# Antibody substitutions against a molybdenum ABC transporter substrate-binding protein

The target was the molybdenum ABC transporter substrate-binding protein from Phytoactinopolyspora, or possibly one domain of it.

Target sequence: MTRMTRFTALAAAVAIALPLASCGGDADYCDTVQDVMDEYQGFGVDDPADSDGINELASSIEDIADAAPDDIESDWRVTADALRTLADMDDPEVLDPETQQQFEEAQPSFDNISQHVMDECDIDLA

Starting antibody Fv, numbered sequentially along each chain: VH: EVQLVESGGGLVQPGGSLRLSCAASGFIFLLLSMSWVRQAPGKGLEWVANIDPGGGDTYYLDSLKGRFTISRDNAKNSLYLQMNSLRAEDTAVYYCARHKGIFSSALDPWGQGTLVTVSS VL: DIQMTQSPSSLSASVGDRVTITCRASQGINRKLAWYQQKPGKAPKLLLYAADILASGVPSRFSGSGSGTDFTLTISSLQPEDFATYYCQQGYSGKYTFGQGTKVEIK

Structure prediction before any mutation:
């Protein structure tokens, strides 16, 4: 279930008035998405990226997946898995065909996530 | 340091073809979508095309669909724009631009551009 | 397609002035709006994204606001390096659209 994480940085004590009536269990999910977005500014990694930075982003996305509703959870896990494969490449100058294929197959998941987060959380991941 | 360097511009006759390239460095190219944006002399910015990280999905300005093809070679960290059946109104500086993040529609950074002149 | 209309198309201002540029979308685009600055002969530079988030390294005198259809870029105290052309861009659909641009000139 929900774990206390170091992502509980000071969310300003937002009055618990629910302006959007869809915020029950979805409030934990939406808060987790917001925390990761704040840390990663558009879900990118720093330049130059390294495997540790990519793995940290993947771990954060897995935390989102753990909190996610059933109808989007798999899309978040597909995204994290693609990042894990990217981080595991032996030589970053030689693109692994398997890694490229995973990113091609993940694109529908990226699209689903962006739309779902906007619809459910009123969060623009851009 | 993130760099995007366009090449392949030049003078071409109407009806001709030209292929633009953009060499990317300083970031993980596979991670992010890429765009082409153009600017006719003295005019505003006009979006041309987008391509997703894996290259599976592409989007085009409607008036260019069928004439222009965006593609990427992730093994070479390169983005391409194939331009066919060129017309005088295609004369512009063409910019390569990177999307800011995995889900982002904002473009950062941009290359310095390559000039395409379509003239007889 | 989503039309983006900027106002004004040009303006003249002095150093220290507060400058406001507006951008209107022909339909709701939520907060999927970016602002760019372009100086003559140079590539555009991202200023703001998601309507009001400042891009890295952009001075705090730049700010954005808006959601849905009406958006504003504000420069709180214009500096000499801010004389440029500014563009808004929607990213709501898979096909992006730029506004026509706003040229900010020295008075």
């Amino acid at each position: 279930m929900t774990r206390m994480t170091r992502f509980t940085a000071l969310a300003a004590a937002v009055a618990i008035a629910l302006p959007l009536a869809s915020c029950g269990g979805d409030a934990d999910y939406c808060d987790t998405v917001q925390d990761v977005m704040d840390e990663y500014q558009g879900f990118g990694v720093d330049d130059p990226a390294d495997s540790d930075g990519i793995n940290e982003l993947a771990s954060s996305i897995e935390d989102i997946a753990d909190a996610a509703p059933d109808d989007i959870e798999s899309d978040w896990r597909v995204t994290a898995d693609a990042l894990r494969t990217l981080a595991d490449m032996d030589d970053p100058e030689v693109l692994d065909p398997e890694t490229q294929q995973q990113f091609e197959e993940a694109q529908p998941s990226f699209d689903n996530i962006s739309q779902h987060v906007m619809d459910e959380c009123d969060i623009d991941l851009a | 340091e993130v760099q995007l360097v366009e090449s392949g511009g030049g003078l071409v006759q109407p009806g001709g073809s030209l292929r633009l390239s953009c060499a990317a460095s300083g970031f993980i190219f596979l991670l992010l979508s890429m765009s082409w944006v153009r600017q006719a002399p003295g005019k505003g910015l006009e979006w041309v095309a987008n391509i997703d990280p894996g290259g599976g999905d592409t989007y085009y300005l409607d008036s260019l669909k069928g004439r222009f093809t965006i593609s990427r070679d992730n093994a070479k960290n390169s983005l391409y724009l194939q331009m066919n059946s060129l017309r005088a109104e295609d004369t512009a500086v063409y910019y390569c631009a990177r999307h800011k993040g995995i889900f982002s529609s904002a473009l950062d950074p941009w290359g310095q551009g390559t000039l395409v002149t379509v003239s007889s | 397609d989503i039309q983006m209309t900027q106002s004004p198309s040009s303006l003249s201002a002095s150093v220290g002035d507060r400058v406001t540029i507006t951008c209107r979308a022909s339909q709701g685009i939520n907060r999927k709006l970016a602002w760019y600055q372009q100086k003559p002969g140079k590539a555009p530079k991202l200023l703001l994204y998601a309507a009001d988030i400042l891009a890295s390294g952009v001075p705090s005198r730049f700010s954005g606001s808006g959601s849905g259809t009406d958006f504003t870029l504000t420069i709180s105290s214009l500096q000499p390096e801010d004389f440029a052309t500014y563009y808004c861009q929607q990213g709501y659909s898979g096909k992006y659209t730029f506004g026509q641009g706003t040229k900010v000139e020295i008075k």

Nothing was tested at the bench; all structures and effects on binding are a model's predictions.

## Trial 1: VH L30G + I102F

VH L30G + I102F was computed to be unfavorable. Leu30, in CDR-H1, had rested against target Leu95, Gln100 and Phe103, whereas glycine only grazed Leu95. In CDR-H3, Phe102 reached more of the target's hydrophobic residues than Ile102 had, but the backbone hydrogen bond to target Gly42 disappeared and the antibody shifted. Either loss could have outweighed the new packing.

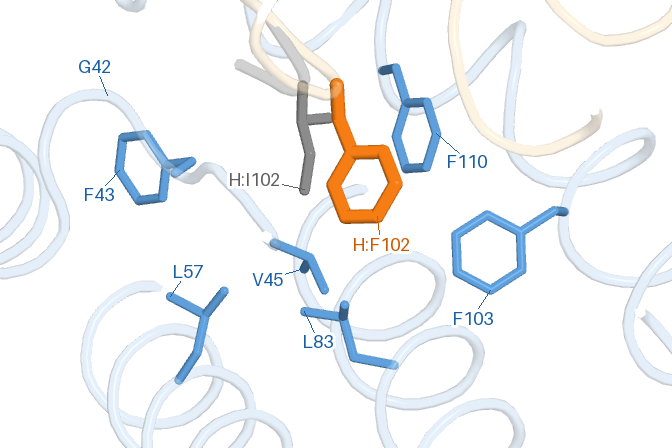
VH I102F, with the old side chain in gray, the new one in orange, and target residues including Gly42, Val45, Leu83 and Phe110 in blue. Dashes in these pictures mark polar contacts in a single prediction; only those that persist from model to model count as bonds in the text.

## Trial 2: VH I28S + D52S

The pair VH I28S + D52S was also computed to be unfavorable. Ile28 of CDR-H1 had lain against target Ile54 and Leu86, a nonpolar surface poorly suited to a small, polar serine. In CDR-H2, Ser52 retained little of the aspartate's contact with target Gln107. The pose moved, and neither substitution could be blamed alone.

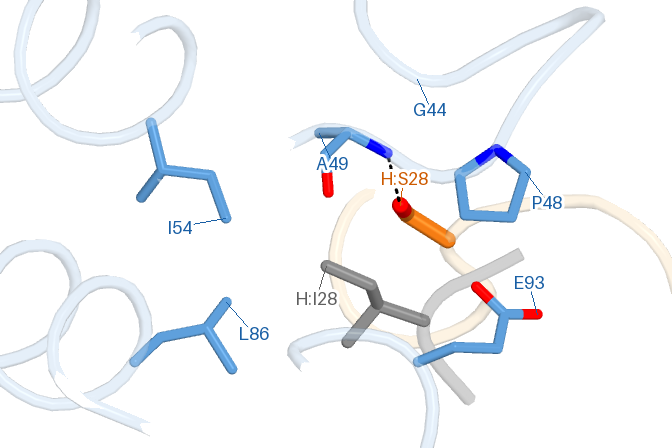
VH I28S near target Pro48, Ile54 and Leu86.

## Trial 3: VH L30F

On its own, VH L30F proved unfavorable in the computation. The ring kept target Leu95 and Phe103, gave up Gln100, and added Leu86, Met89 and Thr99. The contacts do not explain the setback, though leucine may simply have fitted the space better.

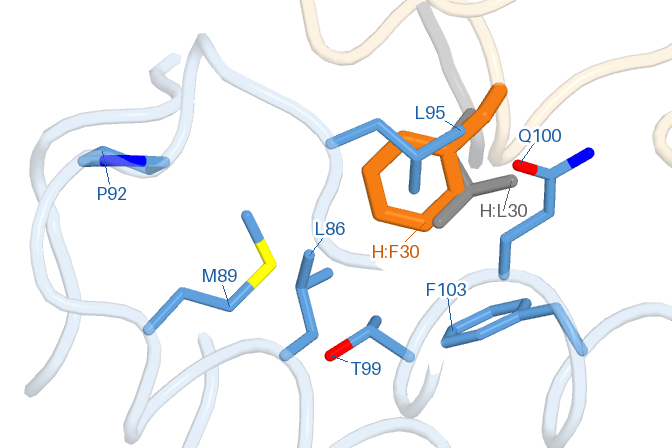
VH L30F among target Leu86, Met89, Leu95, Thr99 and Phe103.

## Trial 4: VH G54V

The computed effect of VH G54V was unfavorable. Glycine in CDR-H2 had skimmed target Gln100 and Glu104, while valine pressed against Phe103 and Glu104. Glycine permits backbone angles that a branched residue resists, so loop strain may have cancelled the benefit of closer contact.

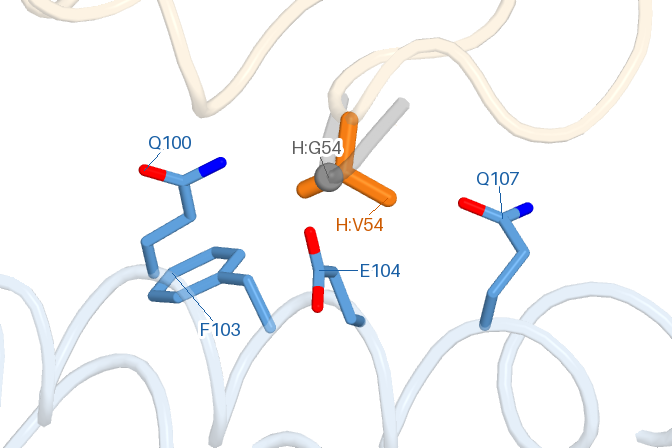
VH G54V beside target Gln100, Phe103 and Glu104.

## Trial 5: VH S105G

VH S105G was computed to be unfavorable, so the starting design remained the current lead. The faint contact between this CDR-H3 serine and target Ala126 vanished, and the pose changed. A side chain here may have helped steady the loop.

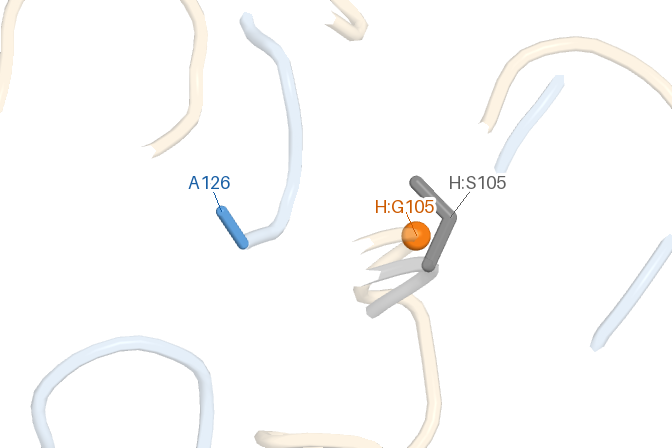
VH S105G with target Ala126.

## Trial 6: VH S105T + VL K32E

Together, VH S105T + VL K32E were computed to be favorable and were carried forward. Thr105 brushed target Ala126 much as serine had. In CDR-L1, Lys32 had formed a salt bridge and a backbone hydrogen bond with target Asp124. Glutamate lost both and put like charges close together, although it lay against Asp124 and Ala126.

The salt bridge was evidently dispensable in this combination, but the contacts do not reveal which substitution brought the gain.

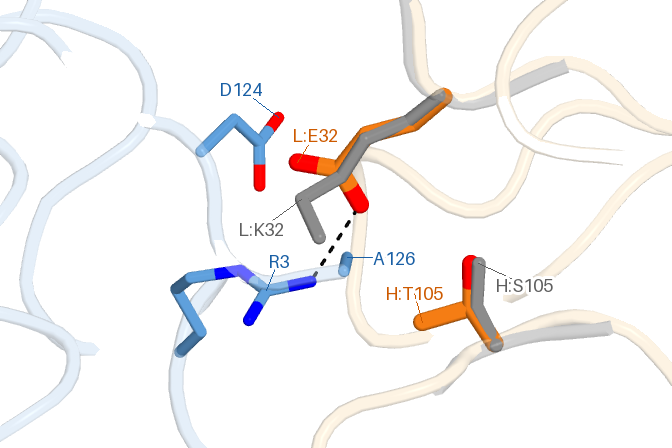
VL K32E and VH S105T near target Asp124 and Ala126, with the old binder laid onto the new pose.

## Trial 7: VL E32V

A further substitution at that VL position, E32V, was computed to be favorable and joined the current lead. Valine preserved the packing against target Asp124 and Ala126, and nearby VL Asn30 gained a hydrogen bond to Asp124. A compact, neutral side chain probably relieved the charge repulsion while still covering the target's C-terminal tail.

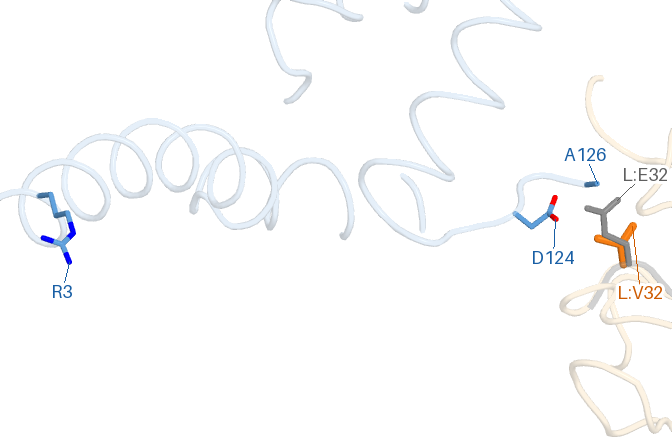
VL E32V next to target Asp124 and Ala126.

## Trial 8: VL Y49L

The framework substitution VL Y49L came out as favorable in the computation and was kept. Tyrosine had both packed against target Gln41 and hydrogen-bonded to it; leucine kept only the packing. VH Lys100 now made its own hydrogen bond to Gln41, suggesting that leucine left room for another partner while still supporting the glutamine. The gain came despite VH Asp108 approaching the like-charged target Asp47.

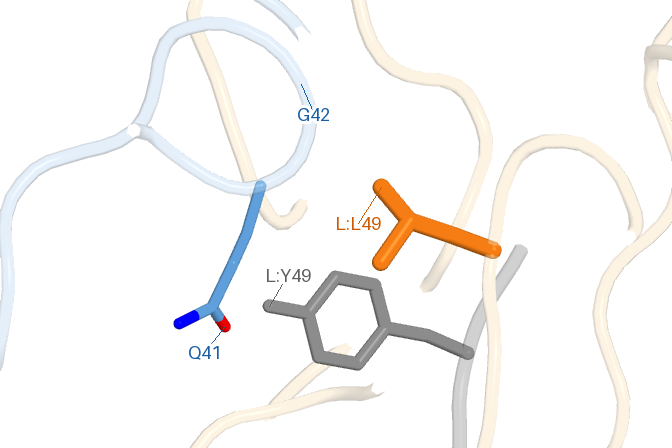
VL Y49L beside target Gln41 and Gly42.

## Trial 9: VL L49N

VL L49N was computed to be unfavorable, and leucine stayed. Asparagine scarcely reached target Gln41, and VL Ile53 lost its contact with target Met37. Although similar to leucine in size, the polar amide seemed unable to replace its nonpolar surface.

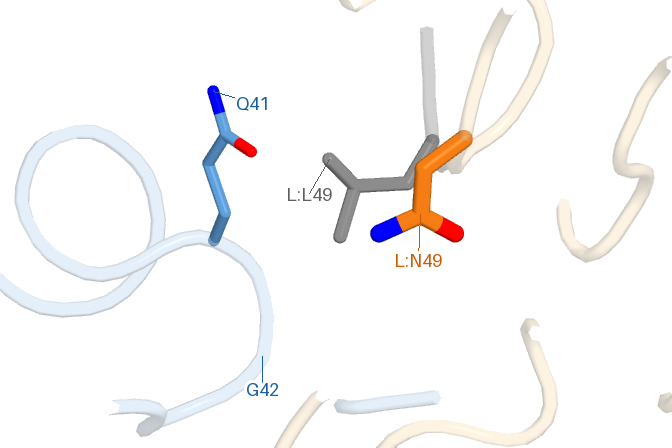
VL L49N beside target Gln41 and Gly42.

## Trial 10: VL K95Y

VL K95Y was computed to be about neutral and was not adopted. Neither lysine nor tyrosine at this CDR-L3 position made lasting contact with the target, which probably explains why such different chemistry mattered so little.

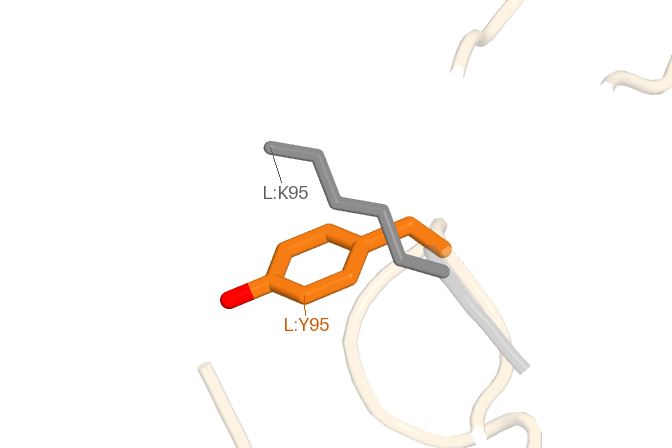
VL K95Y, with no target residue close enough to be drawn.

## Trial 11: VH G101S + VL G91M

For VH G101S + VL G91M, the computed outcome was strongly unfavorable. Gly101 of CDR-H3 had lightly touched the target loop from Gly42 to Gly44. Serine hydrogen-bonded to the Gly42 backbone and met Phe43, while Met91 in CDR-L3 lost the glycine's faint contact with target Ala126.

The antibody shifted, breaking the VH Arg98 salt bridge to target Asp47 and the VH Lys100 hydrogen bond to target Gln41. Added bulk at either position may have displaced it.

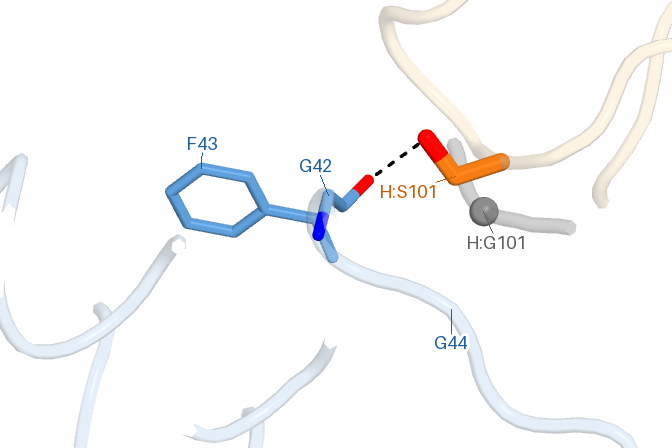
VH G101S against target Gly42, Phe43 and Gly44.

## Trial 12: VH G101Y

The single substitution VH G101Y was likewise computed to be strongly unfavorable. The complex could no longer be modelled with confidence, so no new contacts could be trusted. Both trials at this position were consistent with CDR-H3 needing glycine to pass close to the target's Gly42–Gly44 loop.

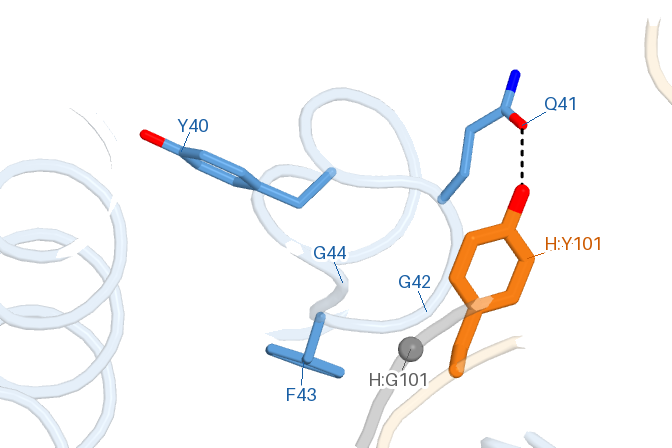
VH G101Y with the target stretch from Tyr40 to Gly44.

## Trial 13: VL L54A

With VL L54A, the computation showed essentially no change, and the current lead stood. Leucine and alanine in CDR-L2 both made only glancing contact with target Gln41, so the larger side chain apparently contributed little there.

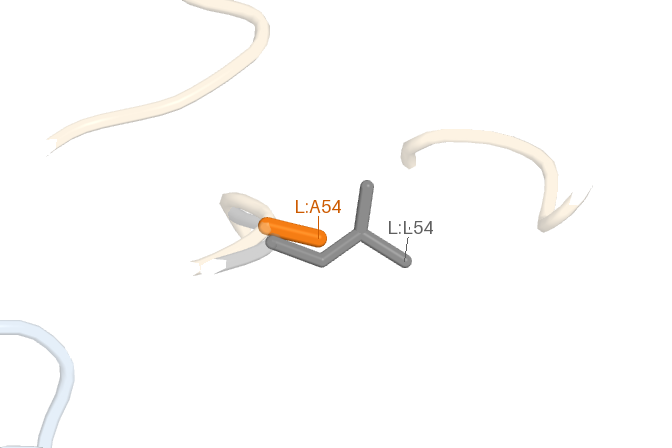
VL L54A, with no target residue near enough to be shown.

## Trial 14: VL S93V

VL S93V was computed to be neither clearly favorable nor unfavorable and was set aside. This CDR-L3 position had no consistent target partner before or after, leaving valine's extra nonpolar surface with little to bury.

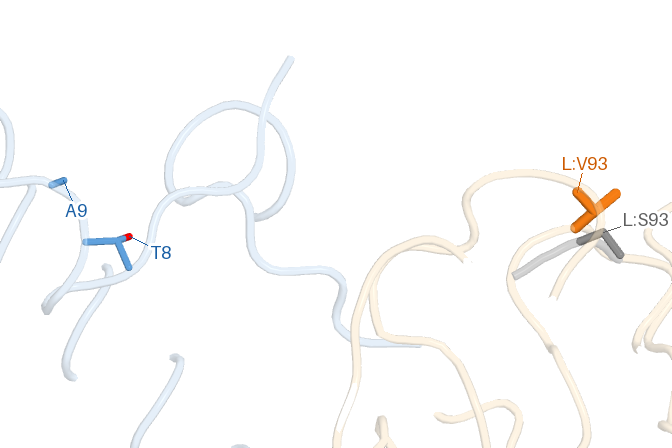
VL S93V with target Thr8 and Ala9.

## Trial 15: VH G26D

VH G26D was computed to be favorable and entered the current lead. Glycine in CDR-H1 had made a backbone hydrogen bond with target Glu93; aspartate instead rested on target Pro48. As the pose shifted, VH Phe27 settled against target Leu86, Met89 and Asp91. VH Val2 and Arg98 lost their contacts with target Asp47, and VH Ile28 left target Ile54.

Aspartate formed no salt bridge, so the benefit more likely came from repositioning the loop and engaging the neighboring phenylalanine.

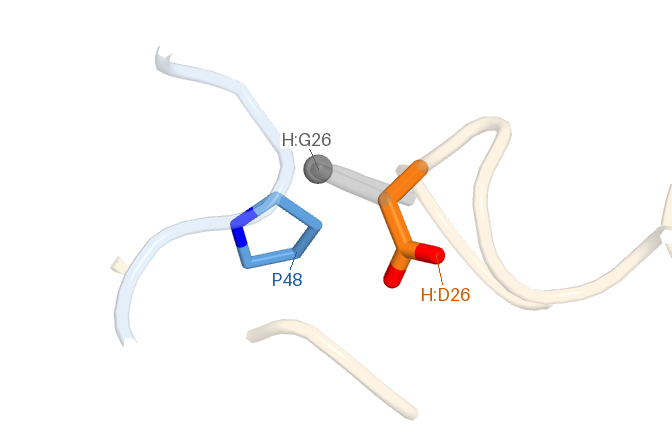
VH G26D near target Pro48, with the old binder laid onto the new pose.

## Trial 16: VL L49R

The computed effect of VL L49R was strongly unfavorable, and it was discarded. Leucine's packing against target Gln41 gave way to glancing contacts with Met37, Gln41, Gly42 and Ala126. VH Lys100 lost its packing on target Gln41, VH Thr105 on target Ala126, and VL Ile53 on target Met37. Although the target is acidic, the long cation found no salt bridge and probably disturbed its neighbors.

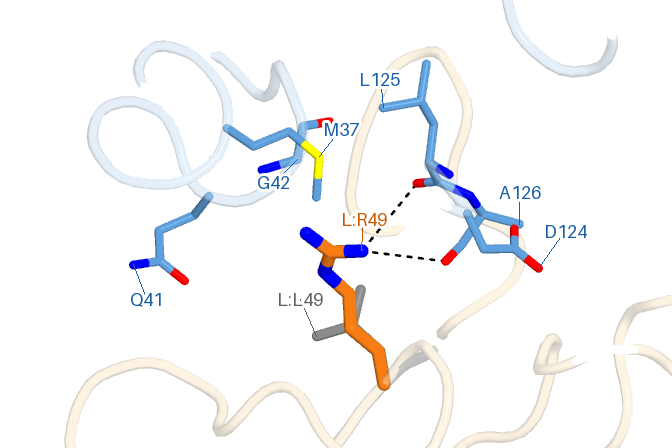
VL L49R near target Met37, Gln41, Gly42 and Ala126, with the old binder laid onto the new pose.

## The best design

The best design came from trial 15 and carried VH G26D + S105T and VL K32V + Y49L. It was computed to be far more favorable than the start, with a confidently modelled interface.

Final sequences: VH: EVQLVESGGGLVQPGGSLRLSCAASDFIFLLLSMSWVRQAPGKGLEWVANIDPGGGDTYYLDSLKGRFTISRDNAKNSLYLQMNSLRAEDTAVYYCARHKGIFSTALDPWGQGTLVTVSS VL: DIQMTQSPSSLSASVGDRVTITCRASQGINRVLAWYQQKPGKAPKLLLLAADILASGVPSRFSGSGSGTDFTLTISSLQPEDFATYYCQQGYSGKYTFGQGTKVEIK

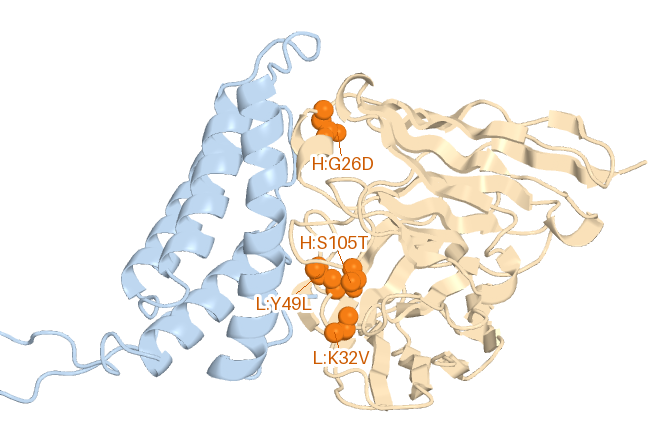
The whole final complex, with the target in pale blue, the binder in pale orange, and side chains that differ from the start as orange spheres.

## What the predictions favor for this target

The predictions favor a hydrophobic center built from VH. In the final model, CDR-H1 residues Phe27, Ile28, Leu30 and Leu31 covered the target surface around Leu86, Met89 and Phe103, with VH Asp26 at its edge on target Pro48. In CDR-H3, Ile102 met target Leu83 and Phe110 and made a backbone hydrogen bond with Phe43. VH Phe103, never varied, lay among target Phe43, Trp76, Phe110, Ile113 and Leu125.

Around that center, the predictions favor modest, neutral side chains: leucine at VL 49 against target Gln41, valine at VL 32 against target Asp124 and Ala126, and, less certainly, threonine at VH 105. Polar contacts came from VL Asn30 with target Asp124, VL Ser56 with target Gln41 and Asp46, and VH Lys100 with target Asp46.

The predictions argue against replacing glycine at VH 54 or 101, introducing it at VH 105, enlarging VH Leu30 to phenylalanine, or putting asparagine or arginine at VL 49. Substitutions at VL 54, 93 and 95 made little computed difference. Overall, close nonpolar fit appeared to matter more than matching the target's negative charge.